The target was a YecA family protein from Vibrio.

Target sequence: MLMVKFDPKIITKETLHKCGLSELSTLQIERQVESTELRCLENVHKYISVNGGDVQFGWILTLIGNVIMQLTAHAVVKRDDGSLLCVSLNDNRNGKIHFSVDDSIANSIKNGHLPSRYVALVDDQNLVSYVKLMQEQDKLRLEGHTLSSDHLLQIQEQYPRLLAIAKSHTKRNDSCFCGSGLKRKKCCG

Starting minibinder: MKRLFITVTMSVDEDDKAHYSLKSRSKGELSEELKELIKELERLAEKGEKPSKVIEVAMKINEAMQ

Co-folded model of the target and the binder:
Amino acid sequence: MLMVKFDPKIITKETLHKCGLSELSTLQIERQVESTELRCLENVHKYISVNGGDVQFGWILTLIGNVIMQLTAHAVVKRDDGSLLCVSLNDNRNGKIHFSVDDSIANSIKNGHLPSRYVALVDDQNLVSYVKLMQEQDKLRLEGHTLSSDHLLQIQEQYPRLLAIAKSHTKRNDSCFCGSGLKRKKCCG
Amino acid sequence: MKRLFITVTMSVDEDDKAHYSLKSRSKGELSEELKELIKELERLAEKGEKPSKVIEVAMKINEAMQ
Repeated sequence: MLMVKFDPKIITKETLHKCGLSELSTLQIERQVESTELRCLENVHKYISVNGGDVQFGWILTLIGNVIMQLTAHAVVKRDDGSLLCVSLNDNRNGKIHFSVDDSIANSIKNGHLPSRYVALVDDQNLVSYVKLMQEQDKLRLEGHTLSSDHLLQIQEQYPRLLAIAKSHTKRNDSCFCGSGLKRKKCCG
Repeated sequence: MKRLFITVTMSVDEDDKAHYSLKSRSKGELSEELKELIKELERLAEKGEKPSKVIEVAMKINEAMQ
């Protein structure tokens, strides 16, 4: 399965509302020498034991083809000044990382897994089908199940259609559906 | 059937420089074509290549996984 995501530069209030969210913060990133993105809660606890602060749960917001918002549950450090620090993300993600606080995520952790959510941003039936496949993948992962090869192939086979849908909803002078912040005509065409 | 999982996360900083995070896992032997395309994707990502070129290689990987 191949997936290309991007950290959007700007998330409008309308888009945030479509995701069922109300507030955004921006993460600060400080890579820890032996941290991994898969162990964000462990990384946070290790950081806090030395440096202080509190655990803060929330959603990282990334776009898939500019038509799906992926909400990835994540744990970060809340410093005493209220700033939010990610100690798990790779340094190669130096762009703006949007984060929406949600303490209820703590109740959704299963088998050491944090949930993901997928929200269609435009009305398209092929997009709805893709979101359903992704949401079922996450449900099975969170429950500790292994996805079948057929399920993963279905997701992979829909990805070119997703990009075509994203392109059809982006005018040539709009920000590109890949999330570069460049005009579509100057980026992915 | 080969199982290949690749996630590319892209961001663009204030100077319009692209940054990439790649995660990959595979089961079974990959074709030489897939191996070369993955190496090319990694090279483009490390150099901070523009997103349109990275997506071109990603789409070739997607075709080669068919």

Every effect on binding described here came from structure prediction, as did the structures themselves, and none was measured in a laboratory.

## Mutant 1: V8F, S21E

If tested, V8F with S21E should come out far behind the starting design, our current lead. Binder Val8 had hydrogen-bonded through its backbone to target Met3 and Lys5 while resting against Val4, and binder Ser21 had touched target Arg93. The mutant could not be placed reliably. Perhaps phenylalanine crowded the paired strands, but we could not separate that from the new glutamate.

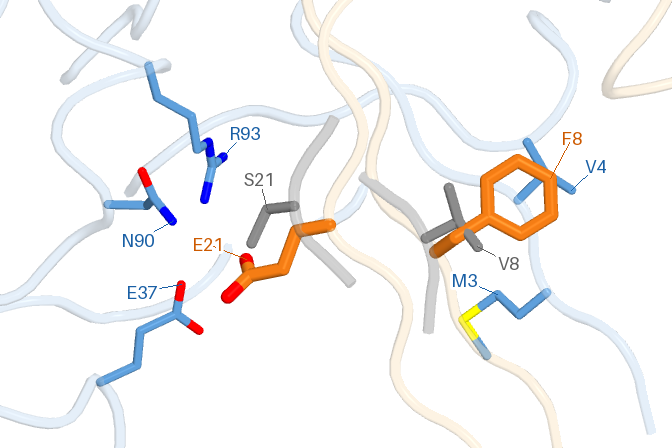
V8F and S21E near target Met3, Val4, Glu37 and Arg93, with old side chains gray, new ones orange and target residues blue. These views use one predicted model apiece and draw its polar contacts as dashes; the text goes by what most predictions agree on, which may be fewer bonds.

## Mutant 2: L4Y, V8D, S11N

With L4Y, V8D and S11N, the binder was predicted to grip far worse than the current lead. All three sat in its first strand, which ran alongside the target from Met1 to Asp7, and again no trustworthy complex emerged. Burying a charge beside target Val4 may have been costly, though the other edits could have contributed.

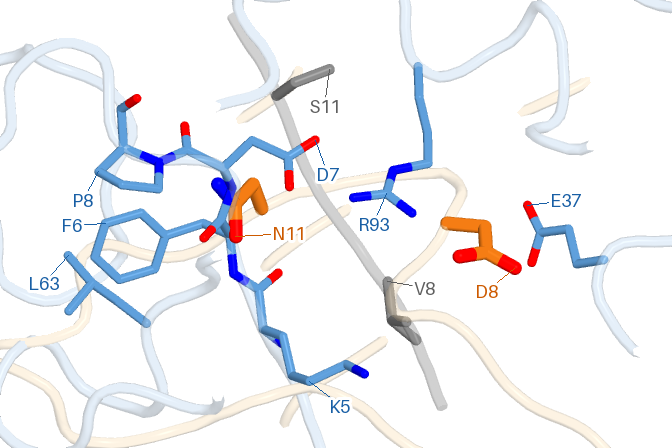
V8D and S11N, laid onto the earlier design's pose, near target Lys5, Phe6, Asp7 and Arg93.

## Mutant 3: A58V

The A58V mutant had higher predicted affinity than the current lead, and replaced it. In the binder's second helix, Ala58 had touched only target Leu2; valine reached Val4 as well. Other contacts shifted, with binder Val8 losing touch with that same Val4. This edit came alone, so it earned the credit, probably by filling spare hydrophobic space.

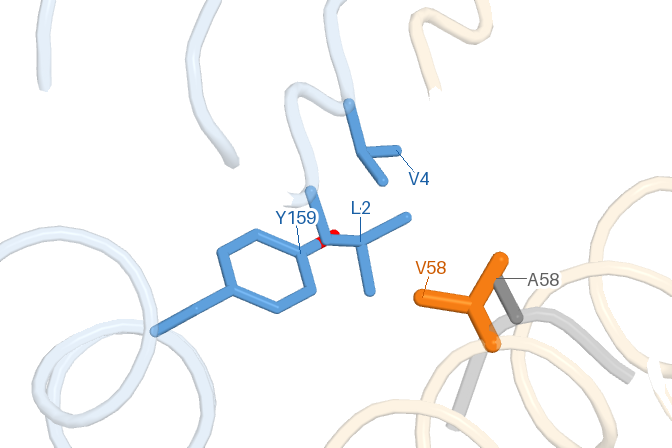
A58V beside target Leu2, Val4 and Tyr159.

## Mutant 4: F5N, S11A, P51A

Computed against the current lead, F5N, S11A and P51A were strongly negative for binding. Binder position 5 traded contact with target Leu152 for a hydrogen bond to the target's Met1 backbone. Binder Ala11 lacked serine's bond to target Gly95, and binder Ala51 touched target Cys178 where proline had met Phe6, Leu182 and Cys187. Lost hydrophobic cover seemed a likely cause.

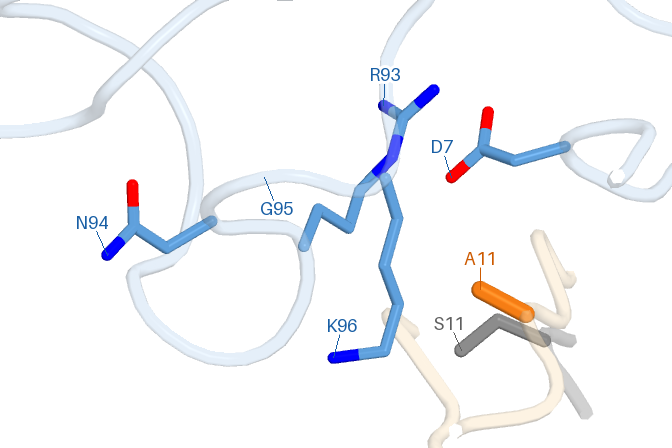
S11A beside target Asp7, Gly95 and Lys96.

## Mutant 5: M59E

Put to a test, M59E should fall far behind the current lead. Binder Met59, in the second helix, had lain against target Tyr159 and Pro160. Glutamate instead met target Leu163 and formed a salt bridge with Lys167. Charged groups pay a price for shedding water, and this bridge apparently did not make up for the lost nonpolar packing.

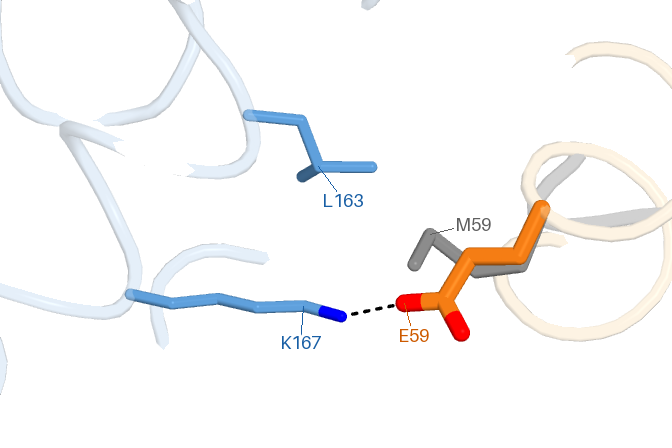
M59E near target Leu163 and Lys167, with the old binder laid onto the new pose.

## Mutant 6: L4I, I6L, D16G

With L4I, I6L and D16G, the modelled grip was worse than the current lead's. Binder positions 4 and 6 kept their backbone hydrogen bonds. In the binder's second strand, however, Gly16 lost aspartate's salt bridge to target Lys9 and its contact with Leu182. That loss, along with glycine's flexibility, offered a plausible explanation, though D16G was never tried alone.

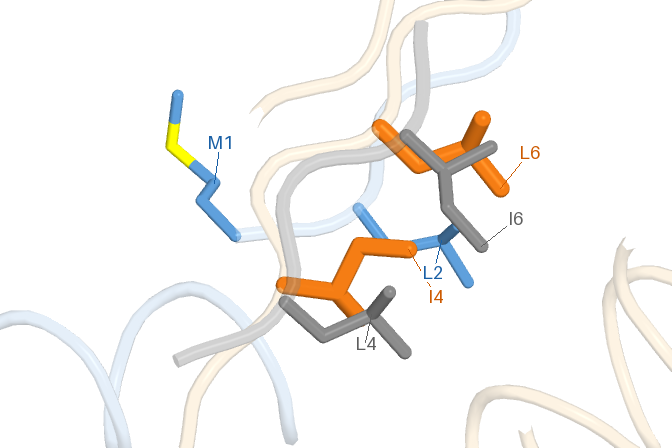
I6L and L4I beside target Met1 and Leu2.

## Mutant 7: T9S, M10V, E46K

The mutant carrying T9S, M10V and E46K rose above the current lead in predicted affinity, and all three edits were carried forward. Binder Ser9 only grazed target Lys5, while binder Val10 kept the backbone bonds and the contact with target Phe6. Position 46, in the binder's first helix, made no lasting contact before or after. Elsewhere, binder Ser11 gained a hydrogen bond to target Asp7, and binder Val58 reached target Tyr159. Valine's preference for strands may have helped, but the gain belonged to the group.

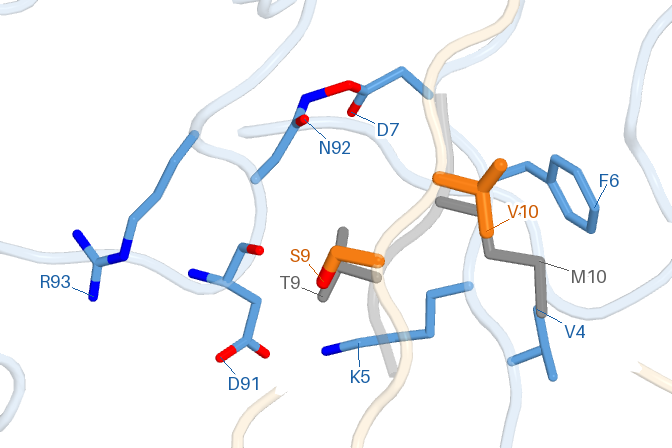
M10V and T9S near target Lys5, Phe6, Asp7 and Arg93.

## Mutant 8: S11K

Computed against the current lead, S11K was essentially flat for binding, and was not kept. Binder Lys11 gave up serine's hydrogen bond to target Asp7, but touched target Arg93 and bonded to the backbone of Lys96. One polar interaction seemed to stand in for another.

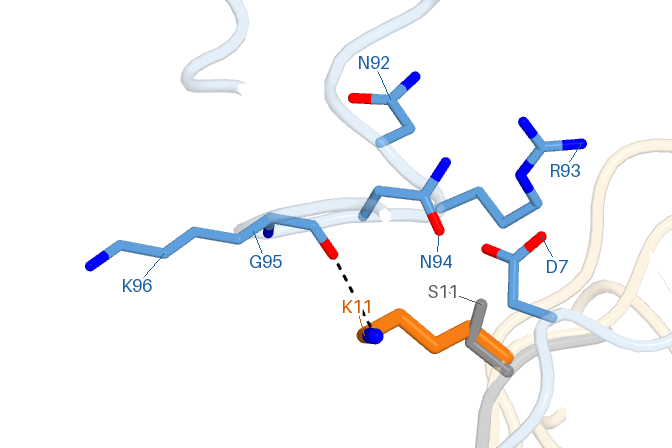
S11K among target Asp7, Arg93 and Lys96.

## Mutant 9: R3S, V10W, S21Y

If R3S, V10W and S21Y were tested together, we would expect them to trail the current lead. Binder position 3 lost its hydrogen bond to target Ser149, and position 21 shifted from target Arg93 to Asn90. Binder Trp10 added contacts with target Val4 and Cys178, but binder Val12 and Asp16 lost target Leu182. The large ring may have won its contacts at its neighbours' expense.

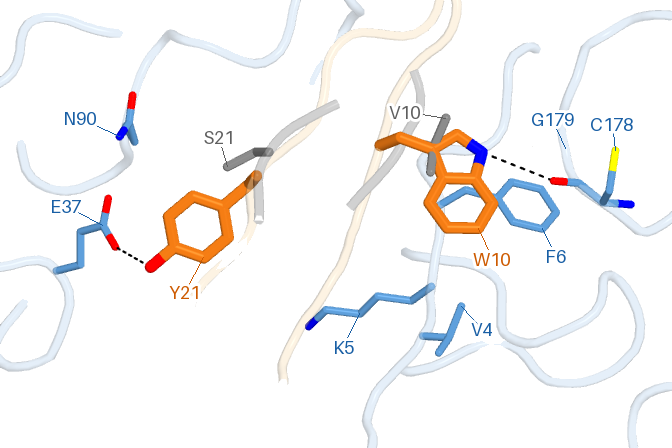
V10W and S21Y near target Val4, Phe6, Asn90 and Cys178.

## Mutant 10: V8M, P51T

With V8M and P51T, the binder was expected to hold on far less well than the current lead. Binder Met8 kept valine's contacts, whereas binder Thr51 met target Cys178 and Ser180 in place of Phe6 and Leu182. Binder Val12 and Asp16 also lost target Leu182. This echoed the P51A mutant, suggesting that proline helped seat this end of the interface, though neither replacement came alone.

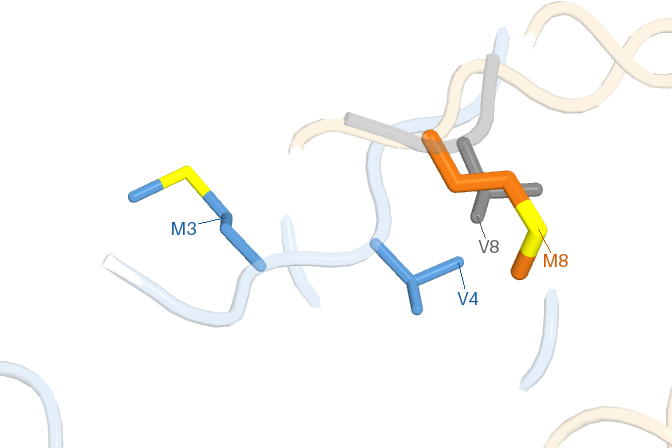
V8M beside target Met3 and Val4.

## Mutant 11: F5Y, N62A

Placing F5Y and N62A on the binder increased its predicted affinity over the current lead, and both edits stayed. Binder Tyr5 kept contact with target Met1 but let go of Leu152. In the second helix, binder position 62 switched from target Leu2 to Pro160. A small nonpolar side chain plausibly suited that proline ring, although either edit could have supplied the gain.

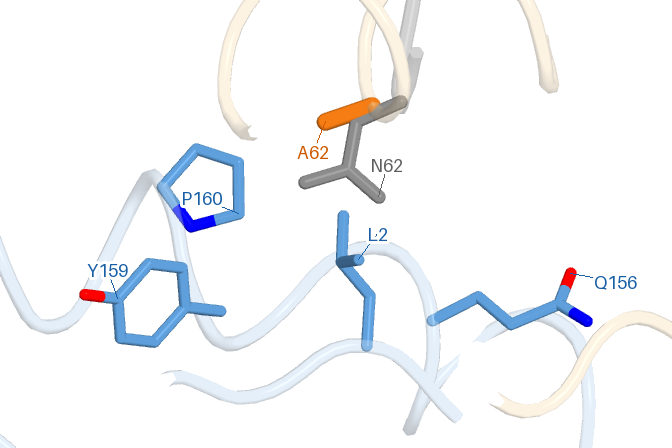
N62A near target Leu2, Gln156, Tyr159 and Pro160.

## Mutant 12: L4S, M65F

For L4S and M65F, the computed comparison with the current lead was sharply negative. Binder Ser4 still bonded to the backbone of target Met1, and binder Phe65 still touched target Gln156, so the local contacts did not explain the drop. Farther away, binder Val12 lost target Phe6, and binder Asp13 lost its backbone hydrogen bond to target Lys9.

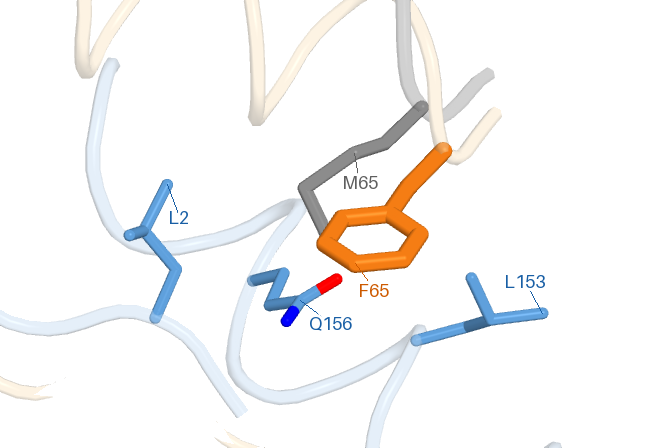
M65F near target Leu2, Leu153 and Gln156.

## Mutant 13: M1T, I6F, D13W

In a test, M1T, I6F and D13W should finish far behind the current lead. Binder Met1 had touched target Ser149, binder Ile6 had rested on target Leu2, and binder Asp13 had bonded to target Lys9. The prediction found no dependable arrangement for the mutant. Bulky rings may have disrupted strand pairing, but we had no new contacts to check.

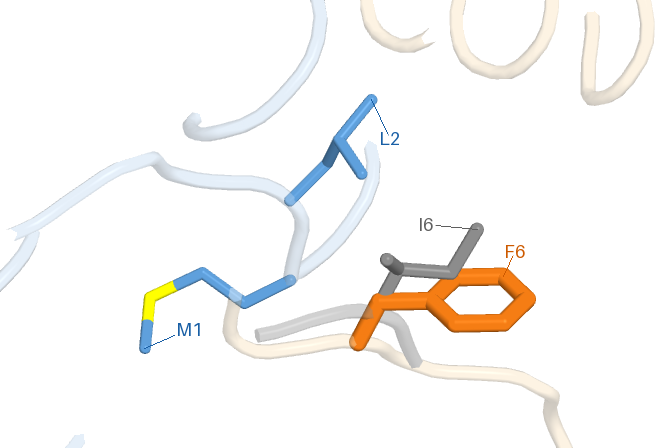
I6F beside target Met1 and Leu2.

## Mutant 14: I6V

With I6V, the predicted grip was about the same as the current lead's, and isoleucine stayed. Binder Val6 preserved the backbone bonds to target Met1 and Met3 and the contact with Leu2. Isoleucine's extra carbon apparently added little.

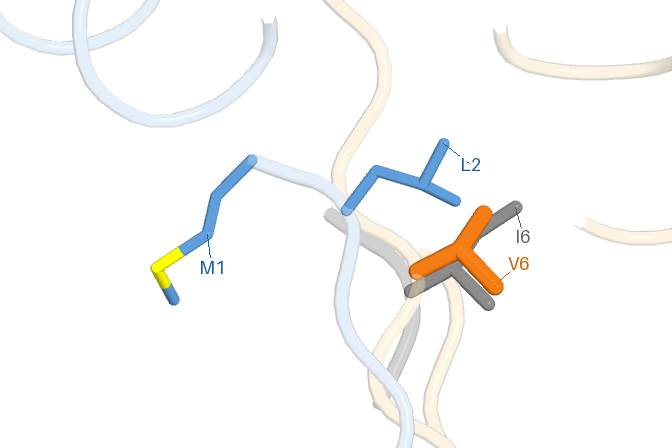
I6V beside target Met1 and Leu2.

## Mutant 15: R3V, K50P

The mutant with R3V and K50P had much lower predicted affinity than the current lead. Binder Val3 still touched target Leu152, and binder loop position 50 stayed off the interface, leaving no obvious local cause. Binder Val12, though, lost target Phe6 and Leu182. A second proline just before binder Pro51 might have strained the loop.

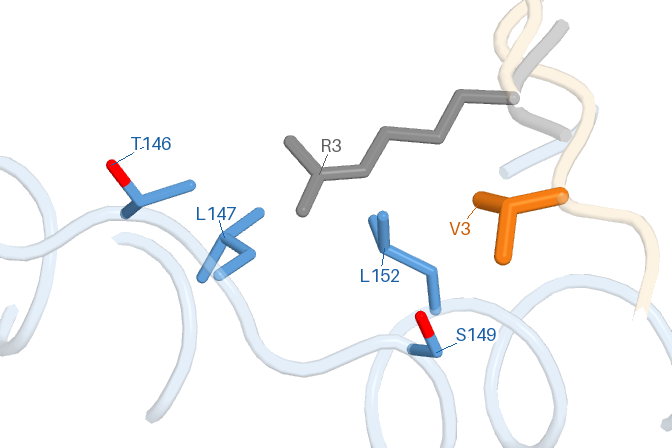
R3V near target Thr146, Leu147, Ser149 and Leu152.

## Mutant 16: L4V, T7V, M59E

Computed against the current lead, L4V, T7V and M59E were negative for binding. Binder Val4 kept its backbone bond, while binder Val7 only brushed the target strand. Binder Glu59 again left target Pro160 for Leu163 and a salt bridge with Lys167. Given its earlier result alone, M59E probably contributed.

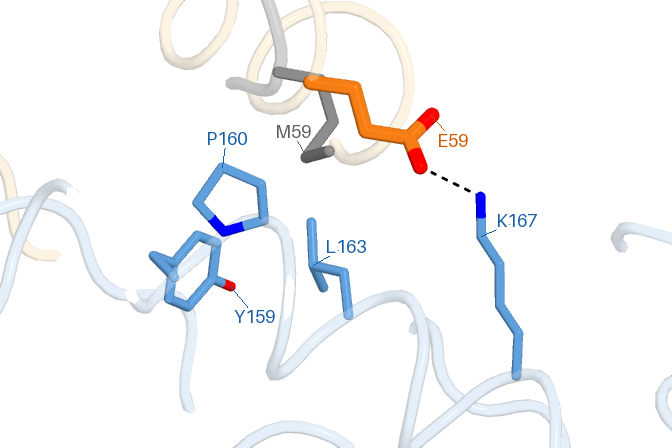
M59E near target Tyr159, Pro160, Leu163 and Lys167.

## What this target wants

The best design overall was mutant 11, carrying F5Y, T9S, M10V, E46K, A58V and N62A. It was predicted to bind far better than the start, with a confidently modelled interface.

Final sequence: MKRLYITVSVSVDEDDKAHYSLKSRSKGELSEELKELIKELERLAKKGEKPSKVIEVVMKIAEAMQ

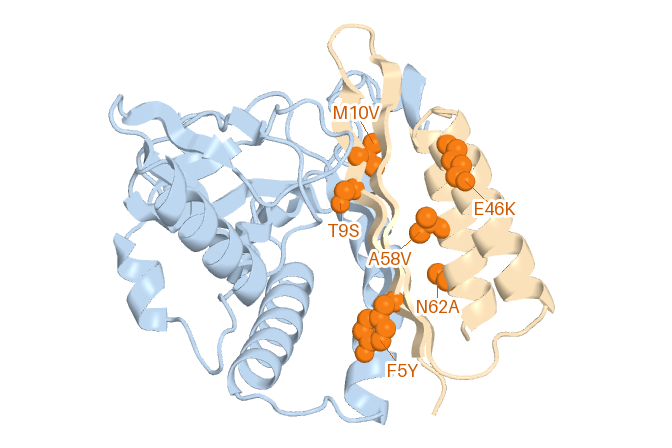
The whole final complex, with the target pale blue, the binder pale orange and side chains that differ from the start as orange spheres.

So what did the predictions favor? First, a binder strand paired through positions 4, 6, 8 and 10 with the target backbone from Met1 to Asp7. Compact, branched side chains suited it: isoleucine or valine at 6, and valine at 8 and 10. Second, they favored a nonpolar helix face, with binder Val58 against target Leu2, Val4 and Tyr159, and binder Met59 and Ala62 against target Pro160. Third, they favored binder Pro51 and Val12 covering target Phe6 and Leu182, with binder Asp16 bridging to target Lys9. Binder position 11 accepted either serine or lysine.

The clearest thing to avoid was glutamate at binder position 59, despite its salt bridge. With less certainty, because those edits came in groups, the predictions also disfavored large rings at binder positions 6, 8 and 10, a charge at 8, and replacing Pro51.